Mutations in a nanobody against a Solirubrobacterales HPr domain-containing protein

Target sequence: MSNDVPMMCSLSAGDLRVRLAEMADLGRTALQTTRIEPLQAQLRFAAGAGVRDRVDAIVVAEAQCCSFLEMRATAEPDTVVLTIDARAGAEVVLAGLVDAFRGEPPTS

Starting nanobody sequence: QVQLVESGGGLVQPGGSLRLSCAASGFTSRIKTMAWFRQAPGKEREGVSWLLPGLAIATYVDSVKDRFTISRHNANNTVYLQMNMLKPEDTAIYYCAALFRLAVFEDPEKYDYWGQGTQVTVSS

Co-folded model of the target and the binder:
């Protein structure tokens, strides 16, 4: 029985550091608002050169790591909206993913 | 305050397996990164594996990749390190550590909380 092994993806330390930095940078430079409920979050990013592509890349990368989240990016005038839906039991993963976008700016 | 308590260490033959546990209590909702470190006799404490439970992502140093698996049980704030194909060079005291940031720090001085350690000995 493997009931004590949660669903989890493994990355090299280097790839993980790049993922964390990209999420934090995108949040610092483009994130406007977040709406967070236990099983759904919406993050709104200012539209700009490359922002949609960066959000899409994160959606693809997270889909490879976590099947309990459904992520989709949609465009509105001037914003890119990332919607994240979580299955029951994945509330912590949803909150952690939102927190990765809310990371503190690098110390200058 | 966070308290971390390791268990599961012991003596095992080369090629064997052990599973370490790290039970966390206190302000566990603030923990963003859990890590296992180890310290062999005469050596400095070194990182082994990191778990970022809020991202469902784990990482490992190269020397244990494919042999060790870090995981967390959802219900009980316990992190596990499954150690397979153990070698004599894995002999060390293994420590659980916690951090209130999303980061993979190899420097032990960056970590806020530590357990007491559990001894793993791999010997014929």
């Amino acid at each position: 029985m493997s009931n004590d092994v949660p669903m989890m993806c493994s990355l090299s330390a280097g790839d993980l550091r790049v993922r964390l930095a990209e999420m934090a940078d995108l949040g610092r430079t483009a994130l406007q608002t977040t709406r967070i409920e236990p099983l759904q979050a919406q993050l709104r990013f200012a539209a700009g050169a490359g922002v949609r592509d960066r959000v899409d890349a994160i959606v693809v990368a997270e889909a490879q790591c976590c099947s309990f989240l459904e992520m989709r990016a949609t465009a509105e005038p001037d914003t890119v909206v990332l919607t994240i839906d979580a299955r029951a039991g994945a509330e912590v993963v949803l909150a952690g993913l939102v927190d990765a976008f809310r990371g503190e700016p690098p110390t200058s | 305050q966070v308290q971390l308590v390791e268990s599961g260490g012991g003596l095992v033959q080369p090629g064997g397996s052990l599973r370490l546990s790290c039970a966390a209590s206190g302000f566990t909702s603030r923990i963003k990164t859990m890590a296992w470190f180890r310290q062999a006799p005469g050596k400095e404490r070194e990182g082994v594996s990191w778990l970022l439970p809020g991202l469902a992502i784990a990482t490992y140093v190269d020397s244990v990749k494919d042999r060790f698996t870090i995981s967390r049980h959802n219900a009980n704030n316990t992190v596990y390190l499954q150690m397979n194909m153990l070698k004599p060079e894995d002999t060390a005291i293994y420590y659980c550590a916690a951090l209130f940031r999303l980061a993979v720090f190899e420097d032990p001085e960056k970590y806020d909380y530590w357990g007491q350690g559990t001894q793993v000995t791999v010997s014929s």

The site combines a short target strand, Cys9 to Leu11, with helical surfaces bearing Leu16, Arg17, Leu20, Leu97 and Ala100. The binder's CDR2 pairs with the strand through backbone hydrogen bonds, while its CDR3 meets the helices. Numbering is sequential along each chain, with no antibody scheme applied. All structures are computed rather than measured, so every effect on binding is a prediction. Each trial mutates the incumbent, the best binder so far, and is compared with it.

Trial 1 makes V104N in CDR3, and the modelled interface improves. The binder's Val104 packs against target Leu16 and Arg17 and hydrogen bonds to Arg17 through its backbone, whereas asparagine holds no lasting contact. Elsewhere, binder Trp50, Leu55 and Ala56 gain packing on target Ala13, Gly96 and Val93, respectively, and binder Leu52 loses target Leu20. The benefit may come from this resettling, with the polar amide left to solvent. V104N is retained.

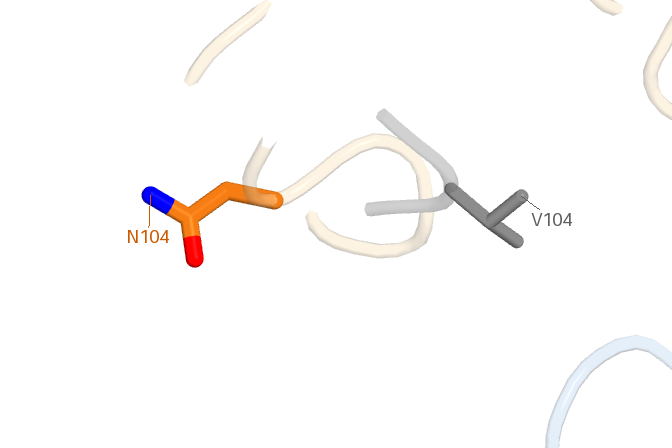
V104N, with the old binder laid onto the new pose and no target residue near enough to draw; close-ups show old side chains in gray, new ones in orange and target residues in blue. In every panel, a dashed line is a polar contact in that particular model; the description keeps to bonds found in a majority of the models.

Trial 2, A56I in CDR2, is predicted to impair binding severely. The binder's Ala56 forms a backbone hydrogen bond with target Cys9 and tucks its methyl group against target Phe68 and Val93. With isoleucine, no reliable pose emerges. Its side chain branches right beside the backbone, which may crowd the strand pairing. Alanine stays.

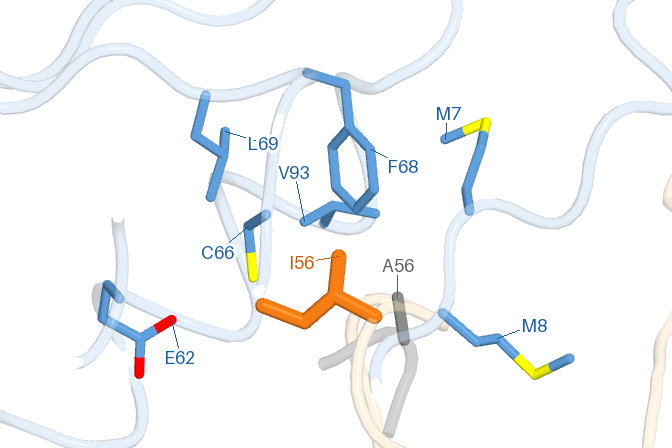
A56I with target Met7, Met8, Cys66, Phe68 and Val93.

Trial 3 combines L52M and L55F in CDR2, and the modelled interface deteriorates. Methionine keeps the contact of binder Leu52 with target Leu16 and adds Leu20. Phenylalanine keeps those of binder Leu55 with target Gly96 and Leu97 and adds Leu20 and Ala100. The wider packing does not explain the loss, although both side chains could be competing for room near Leu20. Neither can be blamed individually, and both are dropped.

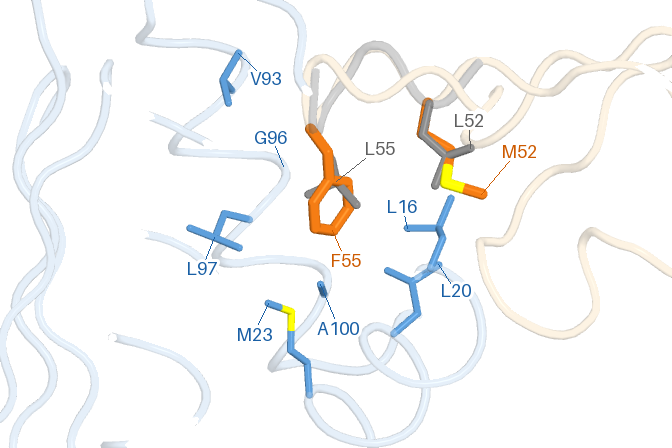
L52M and L55F with target Leu16, Leu20, Gly96, Leu97 and Ala100.

With K32F in CDR1 and I57V in CDR2, trial 4 deteriorates sharply in the model, leaving the binder without a dependable placement. Binder Lys32 only grazes target Asp99 in the incumbent, while binder Ile57 packs against target Leu11 and Leu16. The pair removes a positive charge near an acidic residue and shortens a hydrophobic contact. Either could be responsible, and neither is kept.

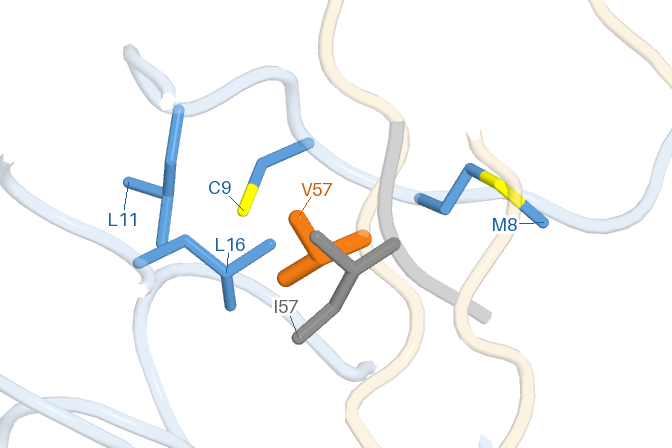
I57V with target Met8, Cys9, Leu11 and Leu16.

Trial 5 introduces L51F in CDR2 and is predicted to impair binding. Both side chains rest on target Met8, so the ring gains no new partner. Meanwhile, binder Trp50 loses target Ala13 and binder Leu55 loses target Gly96, which suggests that the extra bulk shifts the loop. Leucine remains.

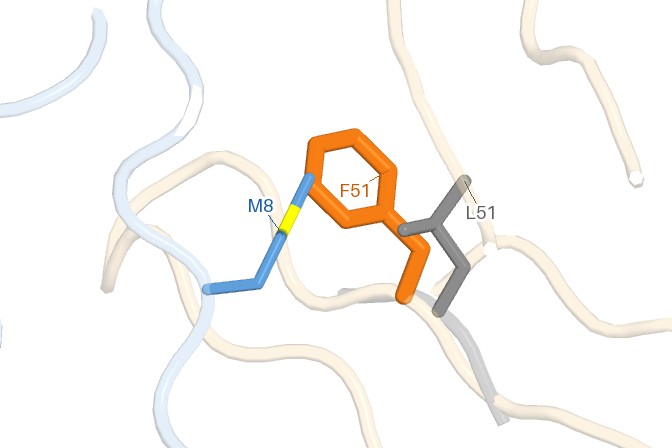
L51F with target Met8.

In trial 6, the CDR2 pair L52E and A56L causes a large deterioration of the modelled interface, and no trustworthy pose results. Binder Leu52 had lain against target Leu16, a nonpolar surface that offers little to compensate a carboxylate for shedding water. Leucine at position 56 also adds bulk where alanine had met target Phe68 and Val93. The charge is a plausible cause, but the effects are not separated. The pair is discarded.

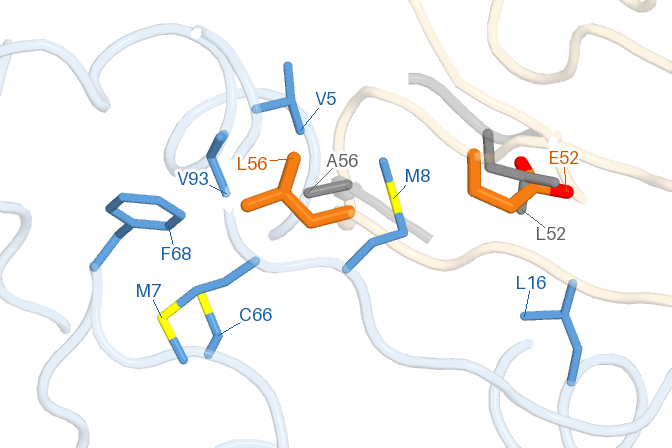
L52E and A56L with target Met8, Leu16, Phe68 and Val93.

Trial 7 pairs A58Q in CDR2 with L102Y in CDR3 and is predicted to improve binding. Glutamine preserves the backbone hydrogen bond of binder Ala58 to target Cys9 but gives up packing on target Met8. Tyrosine covers target Leu20 and Ala100, as binder Leu102 did, without the earlier backbone bond to target Glu104. The ring may cover this patch better, though the contacts neither explain the gain nor assign it to one mutation. Both enter the incumbent.

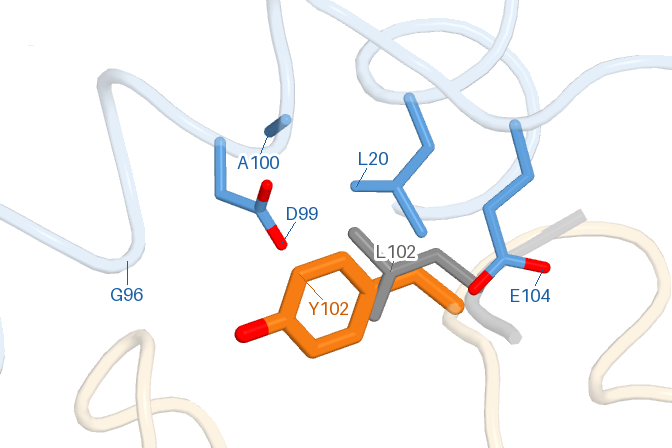
L102Y with target Leu20, Gly96, Asp99, Ala100 and Glu104.

Q58T, in trial 8, leaves the modelled interface about level. Threonine keeps the bond to target Cys9, packs on target Met8 and adds a backbone bond to target Leu11. Binder Thr59 gains target Leu16 and binder Tyr102 bonds to the backbone of target Gly96, but binder Trp50 and Leu55 lose target Ala13 and Gly96, respectively. These changes appear to cancel, so glutamine stays.

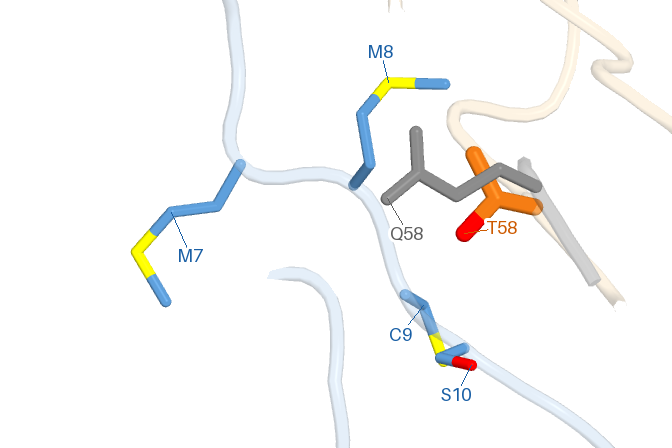
Q58T with target Met7, Met8, Cys9 and Ser10.

Trial 9 makes L55E, which is predicted to impair binding greatly. Binder Leu55 lies on target Gly96 and Leu97, where the absence of a glycine side chain lets it approach the helix closely. The glutamate variant cannot be placed with confidence, probably because a charge replaces nonpolar packing at this spot. It is rejected.

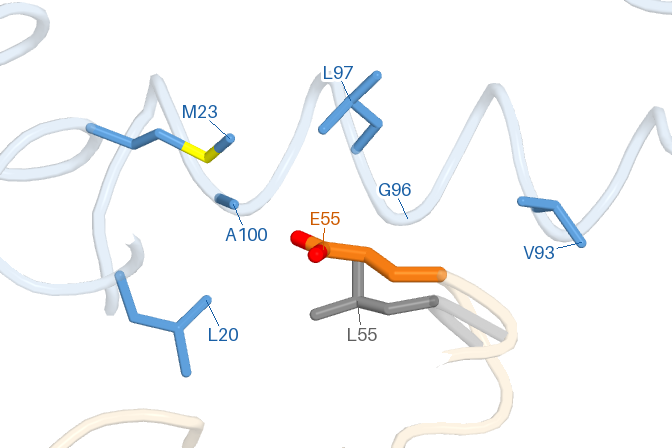
L55E with target Leu20, Val93, Gly96, Leu97 and Ala100.

Under L55V, in trial 10, the modelled interface deteriorates drastically and again has no credible pose. Valine is nonpolar, but it is shorter than leucine and branches earlier, so it may fail to reach target Gly96 and Leu97. The position seems to need the right shape as well as hydrophobicity, and the binder keeps Leu55.

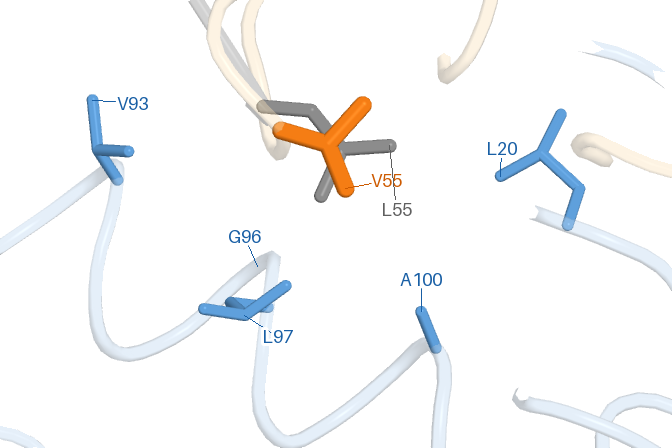
L55V with target Leu20, Val93, Gly96, Leu97 and Ala100.

Trial 11 places G54L in CDR2, and the modelled interface improves. Like the glycine before it, leucine only brushes target Val92, Val93, Gly96 and Leu97. The differences lie further along the loop, where binder Gln58 gains packing on target Ser10 and a backbone bond to target Leu11, while binder Ile57 loses its packing on Leu11. Replacing a flexible glycine may steady the loop for strand pairing. G54L is carried forward.

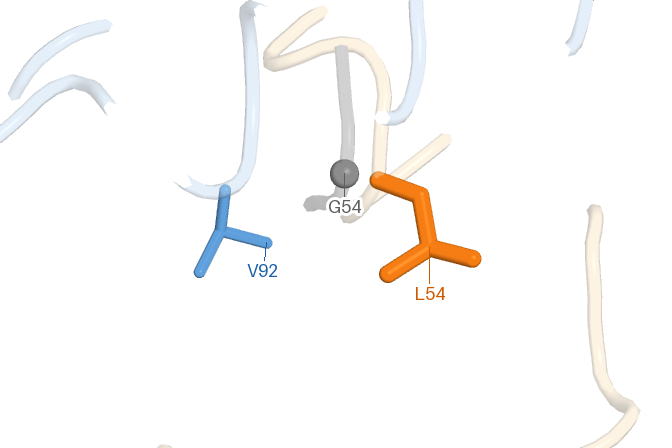
G54L with target Val92.

Trial 12, F100N in CDR3, has essentially no effect on predicted binding. Binder Phe100 makes only glancing contact with target Glu104 and Thr107, and asparagine makes none that persists. The ring evidently contributes little at this edge of the site. The incumbent is unchanged.

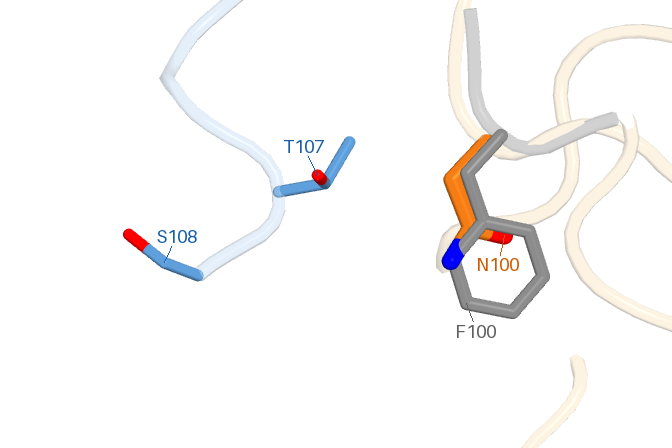
F100N with target Thr107 and Ser108.

K32R and L52I, made together in trial 13, are predicted to impair binding. Binder Lys32 now forms a salt bridge with target Glu104, and arginine bridges to target Asp99 instead. Binder Tyr102 also gains packing and a hydrogen bond with Asp99. Isoleucine at position 52 keeps target Leu16 but loses Leu20. The new polar contacts may not repay that lost packing, although neither mutation is isolated. Both are set aside.

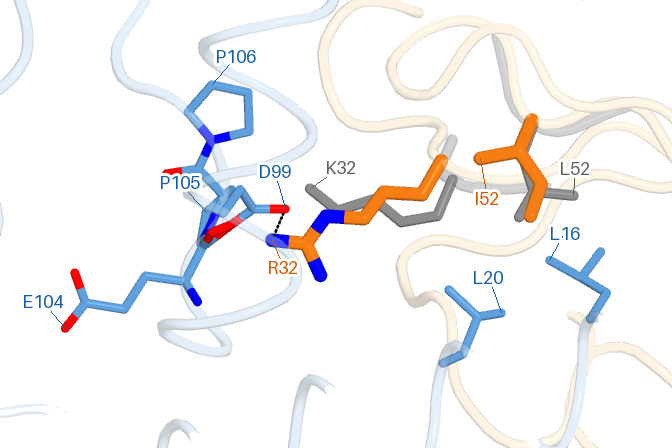
K32R and L52I with target Leu16, Leu20, Asp99 and Glu104.

In trial 14, R101K in CDR3 leaves the modelled interface much as it was. Binder Arg101 just reaches target Glu104, and lysine packs against it without forming a salt bridge. Both offer a long, positive side chain near an acidic residue, which may make them interchangeable. Arginine is kept.

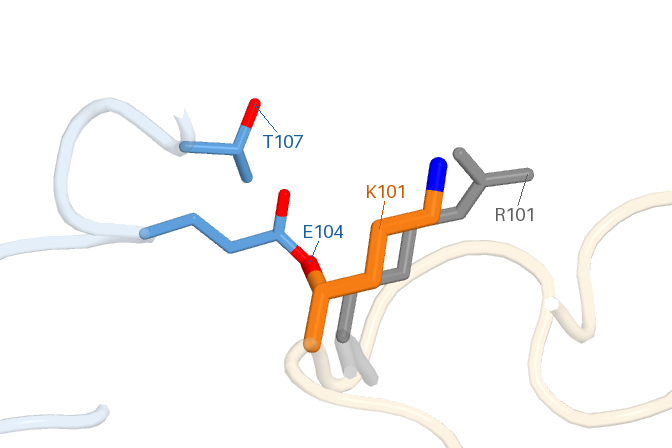
R101K with target Glu104 and Thr107.

Trial 15 joins L55Q to F100I, and the modelled interface deteriorates so far that no pose is reliable. Glutamine puts a polar amide where binder Leu55 met target Gly96 and Leu97, while isoleucine replaces a ring that scarcely reached target Glu104 and Thr107. Given the earlier single mutations at both positions, L55Q is the likelier cause, though this remains an inference. Neither is adopted.

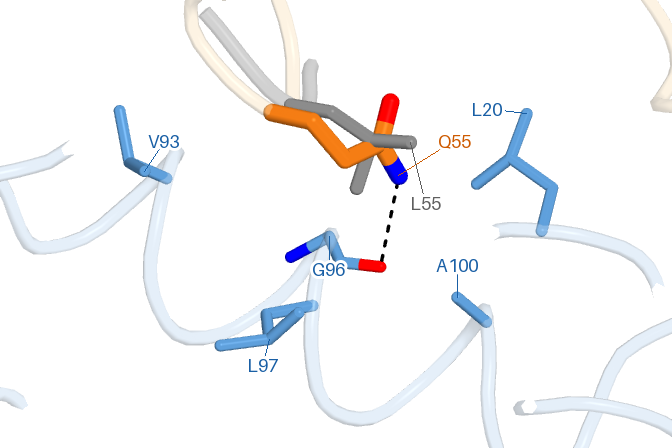
L55Q with target Leu20, Val93, Gly96, Leu97 and Ala100.

Trial 16 combines A56L with Y102T, and predicted binding holds roughly steady. Leucine preserves the backbone bond of binder Ala56 to target Cys9 and its packing on target Met8, Phe68 and Val93, adding Ala90 and Val92. Threonine gives up the packing of binder Tyr102 on target Leu20 and Glu104, but it hydrogen bonds to Glu104, as does the backbone of binder Ala103. Binder Leu51 loses target Met8, and binder Gln58 loses its bond to target Leu11. Gains and losses may offset each other, and the incumbent stands. Leucine can thus fit at position 56 in this background, which casts more suspicion on L52E in trial 6.

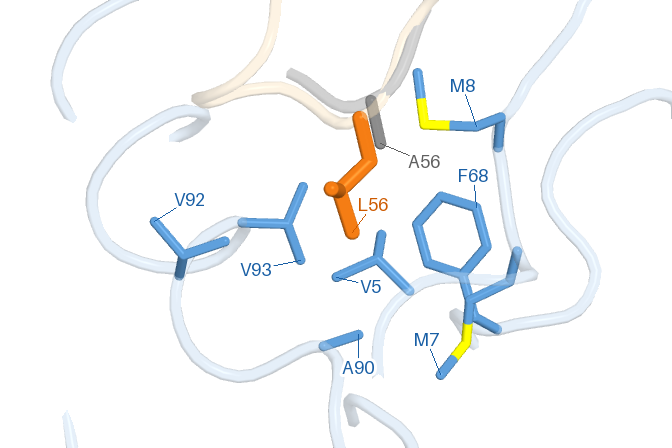
A56L with target Met8, Phe68, Ala90, Val92 and Val93.

With A56P in trial 17, the modelled interface deteriorates. Proline has no backbone amide hydrogen, and the bond to target Cys9 disappears. Its ring keeps target Phe68 but trades Met8 and Val93 for Met7 and Cys66. Binder Leu54 takes over target Gly96 from binder Leu55, binder Tyr102 bonds to that glycine's backbone, and binder Ile57 regains target Leu11. These adjustments apparently cannot make up for the disrupted strand pairing, so alanine remains.

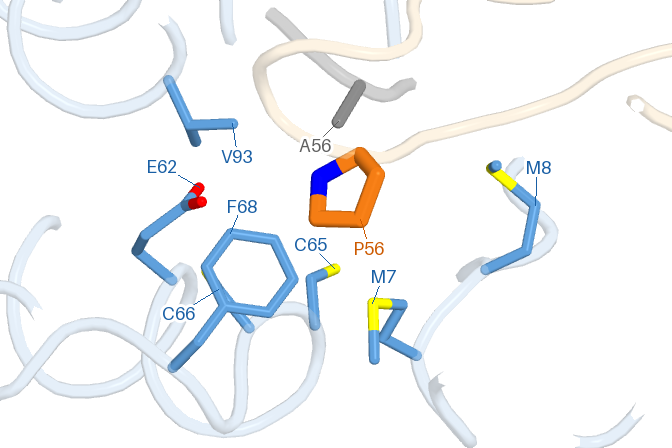
A56P with target Met7, Met8, Cys66, Phe68 and Val93.

Trial 18 makes I57M and F100R, which together are predicted to improve binding. Methionine packs on target Leu16, as binder Ile57 did, and arginine has no stable partner where binder Phe100 skimmed target Glu104 and Thr107. The new contact is a hydrogen bond from binder Gln58 to target Ser10. An unbranched methionine may let the neighboring residue settle, or the added positive charge may suit this acidic edge, but the two cannot be distinguished. Both are kept.

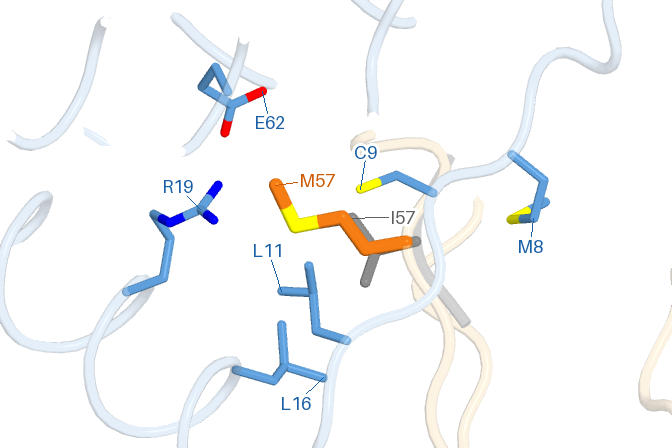
I57M with target Cys9, Leu11, Leu16, Arg19 and Glu62.

The best design overall is that of trial 18, carrying G54L, I57M, A58Q, F100R, L102Y and V104N. Its interface is modelled with confidence, and it is predicted to bind far better than the starting nanobody.

Final nanobody sequence: QVQLVESGGGLVQPGGSLRLSCAASGFTSRIKTMAWFRQAPGKEREGVSWLLPLLAMQTYVDSVKDRFTISRHNANNTVYLQMNMLKPEDTAIYYCAALRRYANFEDPEKYDYWGQGTQVTVSS

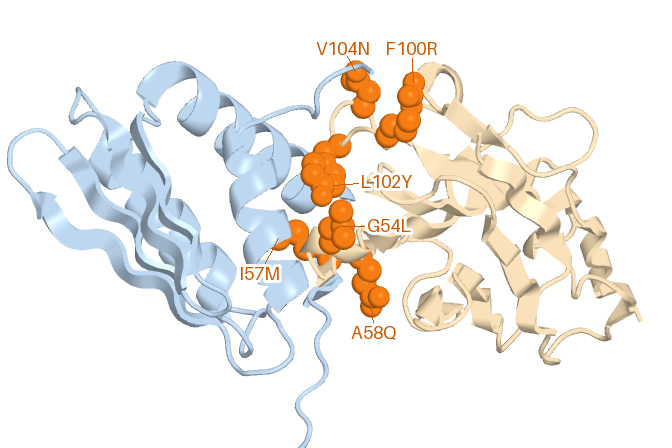
The final complex, with the target in pale blue, the binder in pale orange and side chains that differ from the start as orange spheres.

For this target, the predictions favor a CDR2 that pairs with the exposed strand and covers the neighboring helices with nonpolar side chains. Binder positions 56 and 58 supply backbone bonds to target Cys9 and Leu11, supported by hydrogen bonds from binder Thr59. Position 56 suits alanine and can accommodate leucine, while position 58 accepts glutamine or threonine. Leucine is preferred at binder position 55 against target Gly96 and Leu97, at 52 against Leu16 and Leu20, at 51 against Met8, and over glycine at 54. Methionine serves at 57 against target Leu16.

In CDR3, the favored arrangement sets binder Tyr102 and Phe105 on target Leu20 and bridges binder Glu106 to target Arg17, although positions 105 and 106 are never varied. Asparagine is preferred to valine at binder position 104, and positions 100 and 101 appear permissive. The predictions argue against shortening Leu55 or making it polar, against isoleucine or proline at 56, against phenylalanine at 51 and, less certainly, against a charge at 52.